# Shaping a minibinder against a diguanylate cyclase

The target is a diguanylate cyclase from an unclassified Pseudoalteromonas.

Target sequence: MNRHGFHQSVNKLDDKSGFLLIADINNFKSINDRFGHNIGDKVLHRVAQTLKEQVRGSDIVARYVGEKFVIFFPSQDSDQLKLISHRLICSVSALDFSDLNENLTQVTISVGLDKGSVEANHFELLYEKADTLLYKAKSSGKNQFIMGHLERVTV

Starting binder: MEREREREERRRRAREFLEEINKLTDKELRELLRKKSSKEKVELFLKLGQRMQKAHQDLKDDPDFDPREAAREMVDFTERYMRIER

Structure prediction before any mutation:
């Protein structure tokens, strides 16, 4: 599913509140530089398949731009999403790419997610919040998730 | 210098921790979680996962280390927890 399909799907939801997750493939430029864009495209495809397999049918998964994926969870249970986020990261890191090139030993993702609304007039803010958290996950060592703070913990 | 000795000691501790996790039975893990709140269970799981990741990092220079096997260990641990928590 692409960016357009993502927005079509969320616009059909009755309740547009939940969590937006943004995942990004670590060092993807290096994968393309080392192994070529044909292998890079196959990596994108396999990561996308893995993310889709690890979430529920009610969750909305899309490749949003480049090597960035978005997932909307119409669930507000932050504890469950921590478990799911960890599973997504581990499942991608466990993928076997040796059939593409024996030197492509591991691919990992970094993840940012935050709570909010995917309503059209709120989506950009939620996306920017999740993207900021993704950047922190990358700068803090990659291959991890950072979830937005929720309540009085941030104070 | 003593730096290689320190690295080997970290590797030994990492192997010991991973062995302890691998030896946990479903019954033992279920008992460890039994009296914990939902938040406490998730916190313990994430803490153990972080320690497993650190252990894998401490072993990355070991000639026998396989990063895909390490990732499979993380997936397996995660799936065990989610199954038992249900």
């Amino acid at each position: 599913m692409n960016r357009h399909g993502f927005h079509q799907s969320v616009n059909k939801l009755d309740d547009k509140s939940g969590f937006l997750l943004i995942a990004d493939i670590n060092n993807f430029k290096s994968i393309n530089d080392r192994f070529g864009h044909n292998i890079g495209d196959k990596v994108l495809h396999r990561v996308a398949q893995t993310l889709k397999e690890q979430v529920r049918g009610s969750d909305i998964v899309a490749r949003y731009v480049g090597e960035k994926f978005v997932i909307f969870f119409p669930s507000q249970d932050s504890d469950q999403l921590k478990l799911i986020s960890h599973r997504l990261i581990c499942s991608v890191s466990a993928l076997d790419f040796s059939d593409l090139n024996e030197n492509l030993t591991q691919v990992t993702i970094s993840v940012g997610l935050d709570k909010g609304s995917v309503e059209a007039n709120h989506f950009e803010l939620l996306y920017e919040k999740a993207d900021t958290l993704l950047y922190k996950a990358k700068s803090s060592g990659k291959n991890q998730f950072i979830m937005g703070h929720l309540e009085r913990v941030t104070v | 210098m003593e730096r290689e000795r320190e690295r080997e000691e970290r590797r030994r501790r990492a192997r010991e921790f991973l062995e302890e996790i691998n030896k946990l039975t479903d019954k033992e893990l279920r008992e460890l979680l039994r009296k914990k709140s939902s938040k406490e269970k998730v916190e313990l799981f994430l803490k153990l996962g972080q320690r497993m990741q650190k252990a894998h990092q401490d072993l990355k220079d070991d000639p026998d280390f396989d990063p895909r096997e390490a990732a499979r260990e993380m997936v397996d641990f995660t799936e065990r927890y989610m199954r038992i928590e249900r």

All structures and binding effects here are model predictions, and experiments might show something different.

## The contacts near D79, C90 and D96

The first candidate makes the binder changes K39→R/V75→Q. K39, in helix 3, only grazes target D79, while V75, in helix 4, rests against target C90 and S91. The calculation strongly disfavors the pair and finds no reliable binding pose. Glutamine may be too polar for the spot valine fills, though the two changes cannot be separated. The starting design remains the baseline.

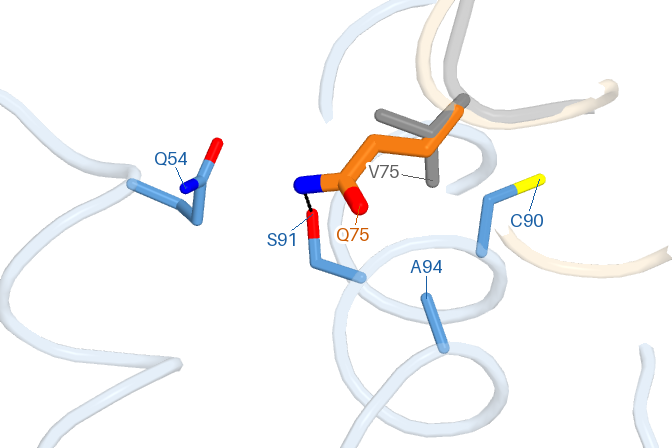
V75→Q near target C90, S91 and A94, with the old side chain in gray, the new one in orange and target residues in blue. These views use one predicted model apiece and draw its polar contacts as dashes; the description keeps to bonds found in a majority of the models.

Next comes Q53→L/R68→Y. Binder Q53 has no lasting contact with the target, whereas R68 lies against target D96 and forms a salt bridge with it. This candidate scores far below the baseline and cannot be placed with confidence. Tyrosine has no positive charge to offer the aspartate, which is a plausible cause.

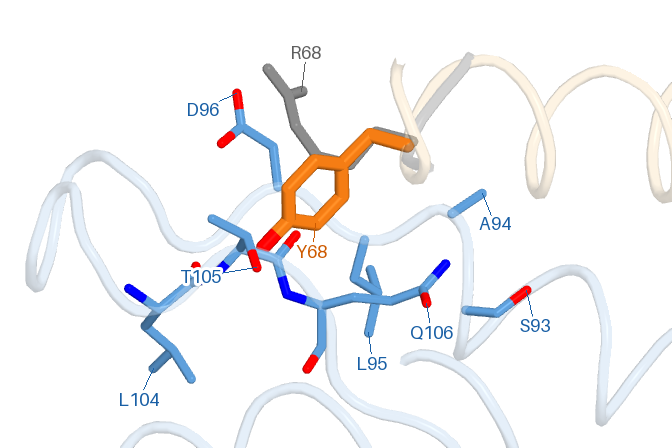
R68→Y, laid onto the earlier design's pose, near target A94, L95 and D96.

K39→H/A71→T alters the binder's light touch on target D79 and the alanine nestled against target S93 and A94. It underperforms in silico. H39 now hydrogen-bonds to D79, and T71 keeps the alanine's neighbors while bonding to target Q106. However, binder P67 loses its backbone hydrogen bond to Q106, and binder E43 comes near the like-charged D79, even as it pairs with target K82. The new polar contacts apparently do not repay these costs.

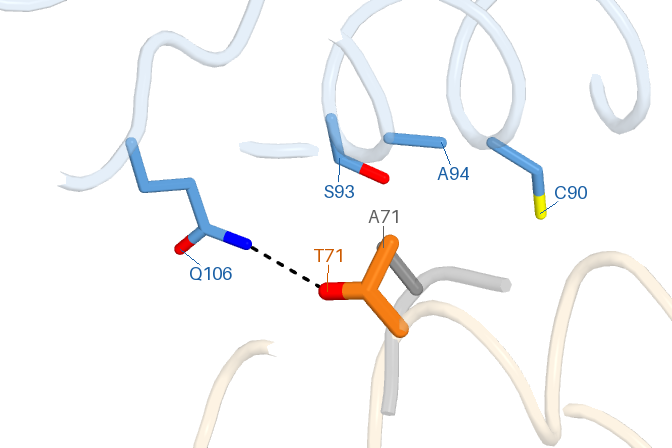
A71→T beside target S93, A94 and Q106.

In V42→D/R68→N, the binder gives up a valine seated among target D79, K82 and L83, along with the arginine paired with D96. The combination is predicted to be very damaging, and no dependable pose emerges. Either change could be responsible: aspartate would bring negative charge next to D79, and asparagine cannot form the salt bridge.

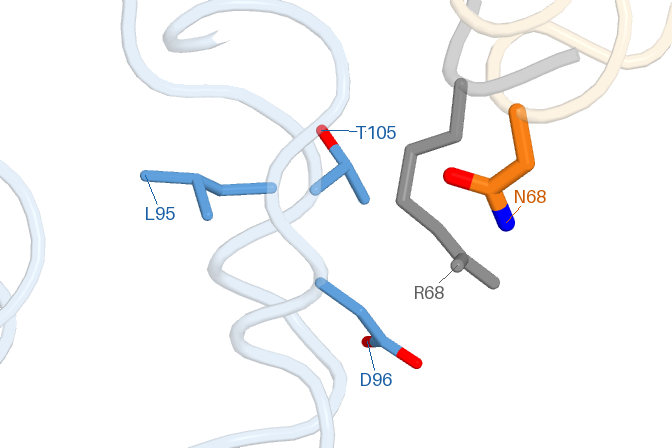
R68→N, laid onto the earlier design's pose, near target L95, D96 and T105.

S38→A/L46→R stays within helix 3, where binder S38 brushes target D79 and L46 leans on target K82. By the score it is far inferior, with no settled placement on the target. Leucine can lie along the hydrocarbon part of a lysine, whereas arginine would probably be repelled by its charge.

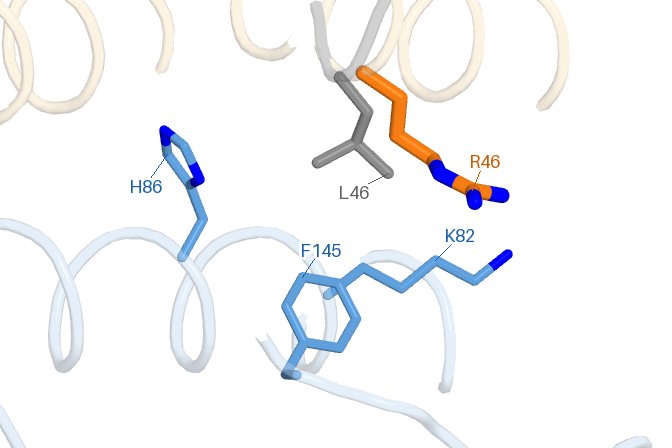
L46→R, laid onto the earlier design's pose, near target K82, H86 and F145.

Binder V42 and M82 both touch target L83, with V42 also meeting D79 and K82, and M82 meeting R87. Changing them together, V42→R/M82→L, is heavily disfavored by the calculation, which leaves the pose uncertain. Arginine might seem a good partner for D79, but it is bulky and would also sit near target K82. Leucine's shorter reach could contribute too.

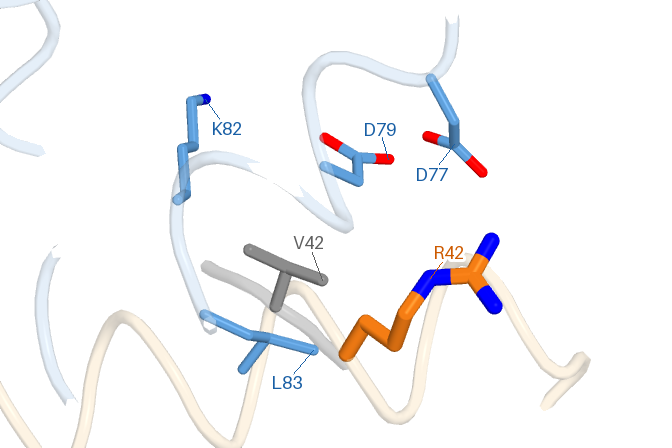
V42→R among target D79, K82 and L83.

## The face around H86 and C90

Still working from the starting design, V75→L/Y81→F changes the binder valine on target C90 and S91 and the tyrosine on target L83. This candidate outperforms the baseline by a wide margin in silico. Both new side chains keep the same partners, and binder M82 additionally reaches target I84. Leucine may fill its space more fully, and phenylalanine keeps the ring without a hydroxyl that needs water or a bonding partner. Neither change can take the credit alone, and both enter the new baseline.

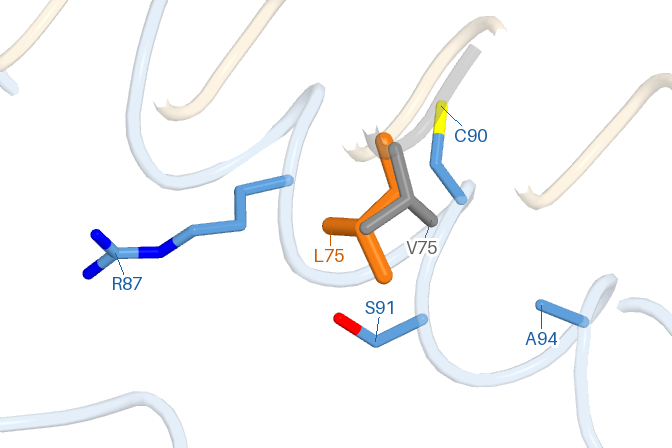
V75→L near target R87, C90, S91 and A94.

F45→Y/Q50→S acts on a binder ring lying against target L83 and H86, and on a glutamine that hydrogen-bonds to the backbone of target T154. The result scores below the baseline. Y45 keeps the packing and gains a hydrogen bond to H86, but binder T78 loses its own bond to that histidine. S50 makes no lasting contact, and the binder's R72 and M82 let go of target A94 and I84, respectively. The added hydroxyl seems merely to swap one bond for another while other contacts slip.

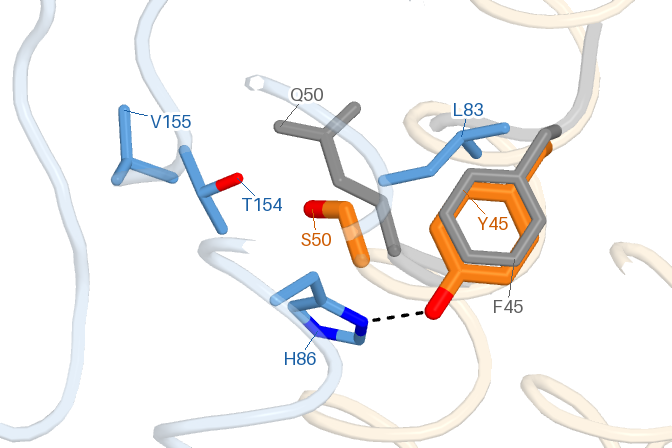
F45→Y/Q50→S with target L83, H86, T154 and V155.

K35→G/G49→A involves binder positions with no steady hold on the target, one in a loop and one in helix 3. The pair is predicted to be advantageous. G35 stays clear of the target, A49 lightly touches target H86, and binder M74 now meets H86 too, although R72 loses its hydrogen bond to the backbone of target A94. These small shifts do not fully explain the gain. Alanine generally stabilizes helices and glycine eases turns, so the binder's own fold may benefit. Both changes are carried into the baseline.

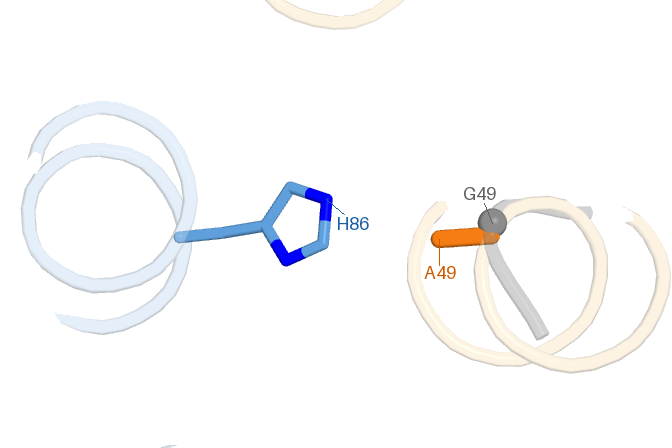
G49→A next to target H86.

L46→I/L75→I replaces two binder leucines with their isomer. In the baseline, L46 touches target K82 and F145, and L75 covers target C90 and S91. The score falls far below the baseline's. I46 keeps only F145, while I75 retains both partners. Elsewhere, binder R68 and M82 lose target A94 and I84, respectively, and binder E85 loses a hydrogen bond to target Q80. Isoleucine branches close to the backbone, so shape probably matters here as well as hydrophobicity.

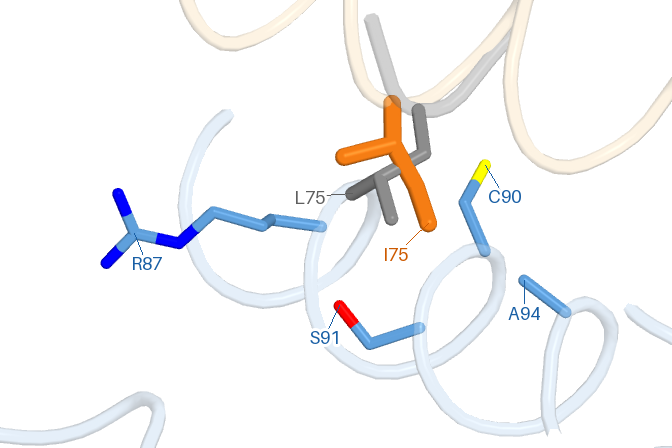
L75→I near target R87, C90, S91 and A94.

## The patch around L83 and R87

M74→F/M82→F puts rings in place of the binder methionines, with M74 on target H86 and C90 and M82 spanning target L83, I84 and R87. The calculation disfavors it. F74 keeps its partners, but F82 holds only L83, and the pose shifts. Binder V42 leaves target D79 and K82, F45 leaves H86, and L46 moves onto D79 and L83. Rigid rings may be unable to follow a surface that flexible methionines fit.

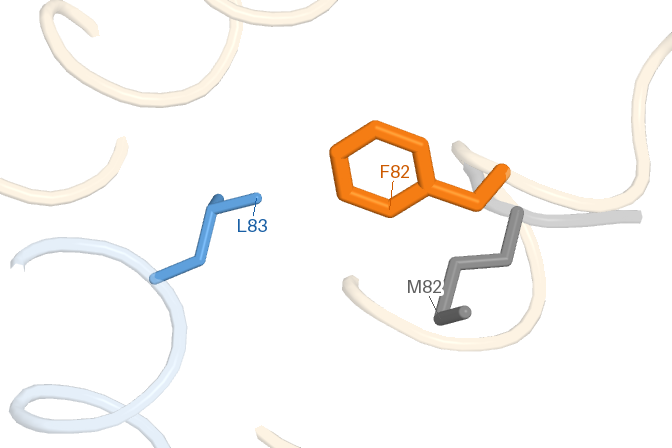
M82→F beside target L83, with the old binder laid onto the new pose.

The candidate L46→V/T78→N shortens the binder leucine on target K82 and F145 and replaces the threonine against target H86 and R87. It underperforms badly in silico. N78 hydrogen-bonds to H86 and to the backbone of target L83, and still touches R87. Meanwhile, V46 loses F145 and binder M82 loses target I84. The new bonds may not offset the lost packing and the cost of drawing an amide out of water.

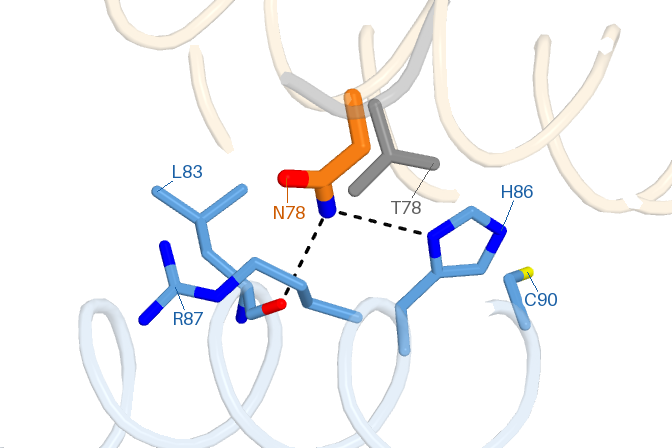
T78→N among target L83, H86, R87 and C90.

D76→S/M82→K pairs a change at a binder aspartate that makes no regular target contact with one at the methionine across target L83, I84 and R87. The prediction is that it does severe damage. S76 also stays off the target, while K82 in the binder abandons the methionine's packing and brings its positive charge near R87. Binder T78 loses R87 as well, and M74 loses target H86. Repulsion combined with lost nonpolar contact is the likely reason.

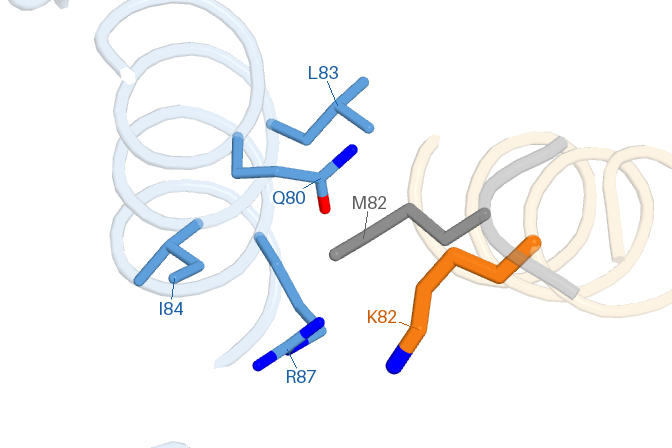
M82→K near target Q80, L83, I84 and R87.

V42→E/L75→V changes the binder valine among target D79, K82 and L83 and returns the leucine on target C90 and S91 to its starting identity. This proves far inferior by the score, and no trustworthy pose is found. Valine at 75 allowed a pose in the starting design, so suspicion falls mainly on glutamate. Charged residues of either sign have now accompanied a lost pose at 42, suggesting that this site needs a nonpolar side chain.

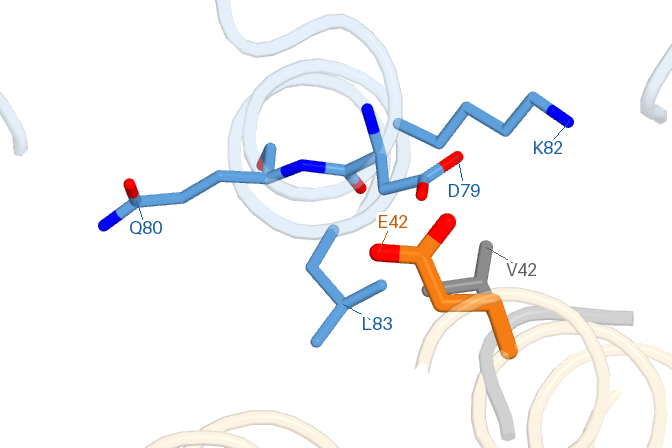
V42→E among target D79, Q80, K82 and L83.

## The rims near Q106 and F145

With A71→R/R72→W, the binder enlarges both the alanine against target S93 and A94 and an arginine that just skims A94. The candidate scores below the baseline. R71 hydrogen-bonds to the backbones of target S93 and T105 and lies against Q106, while W72 settles on A94. Yet binder P67 loses its backbone bond to Q106, as it did with T71, and R68 loses A94. A larger residue at 71 may push this end of helix 4 out of place.

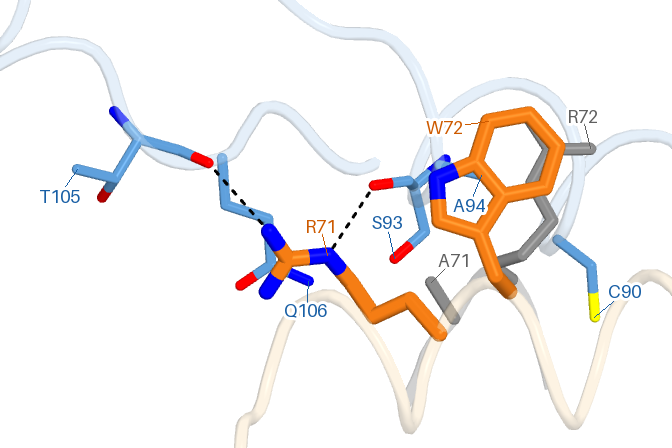
A71→R/R72→W near target S93, A94, T105 and Q106.

L46→V/R86→H shortens the binder leucine on target K82 and F145 and replaces the binder's terminal arginine, which has only slight contact with target Q80. It is disfavored by the calculation. Neither new residue holds a steady contact, and binder M74 loses target H86. Valine misses F145 in both candidates that carry it, so it is probably too short for position 46.

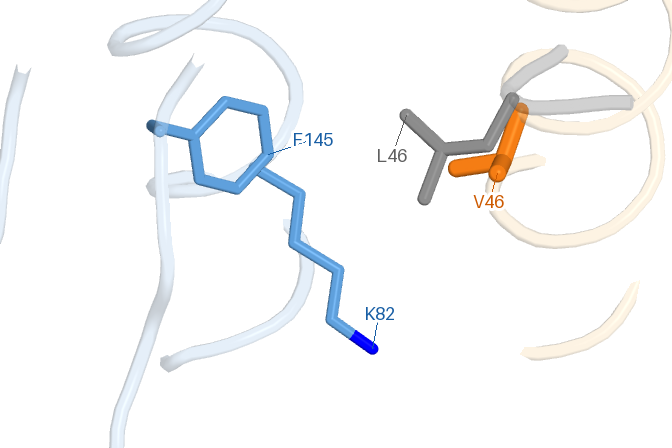
L46→V near target K82 and F145.

F45→E/A71→Y exchanges the binder ring on target L83 and H86 for an acid, and the alanine on target S93 and A94 for a ring. The pair is predicted to be highly damaging, and the binder's placement becomes unreliable. Glutamate would remove a broad nonpolar contact and tyrosine would likely crowd a tight spot, so either could suffice.

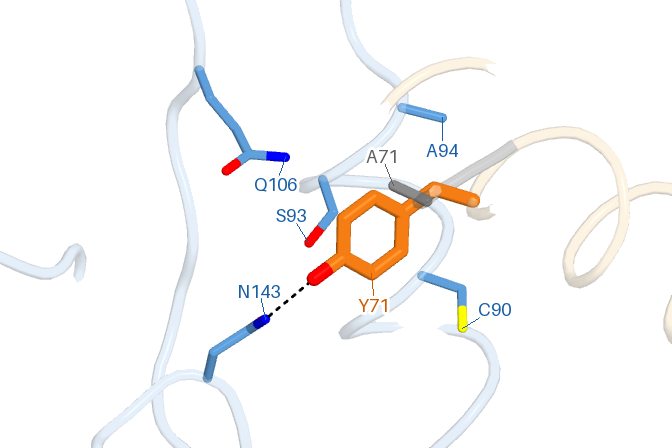
A71→Y near target S93, A94 and Q106.

## What the target wants from a binder

The best design carries K35→G/G49→A/V75→L/Y81→F. It scores far above the starting design and has a confidently predicted interface.

Final binder: MEREREREERRRRAREFLEEINKLTDKELRELLRGKSSKEKVELFLKLAQRMQKAHQDLKDDPDFDPREAAREMLDFTERFMRIER

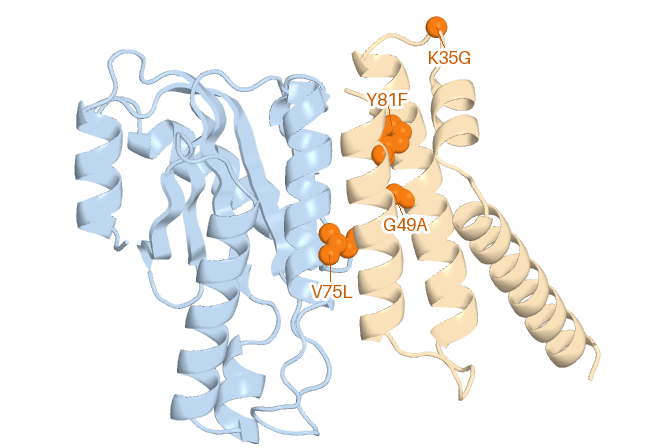
The final complex, with the target in pale blue, the binder in pale orange and the side chains that differ from the start as orange spheres.

The predictions favor a closely fitted, largely nonpolar surface along the target helix running from D79 to A94. Because every change was tried in a pair, the preferences at individual positions are inferences.

On binder helix 3, they favor a compact valine at 42 against target D79, K82 and L83, a phenylalanine at 45 over L83 and H86, and a leucine at 46 that reaches both K82 and F145. Alanine at 49 and glycine at 35 help as a pair, possibly through the fold.

On binder helix 4, they favor a small alanine at 71 by target S93 and A94, leucine at 75 on C90 and S91, threonine at 78 by H86 and R87, and phenylalanine at 81 on L83. Flexible methionines suit 74, on target H86 and C90, and 82, across L83, I84 and R87. Polar contacts hold the edges, where binder R68 pairs with target D96, the P67 backbone bonds to Q106, and E85 bonds to Q80.

The predictions argue against charge at binder positions 42, 45, 46 and 82, bulk at 71, isoleucine or valine in place of the leucines at 46 and 75, and loss of the arginine at 68. They also give little reason to add hydrogen bonds at the expense of existing packing or backbone contacts.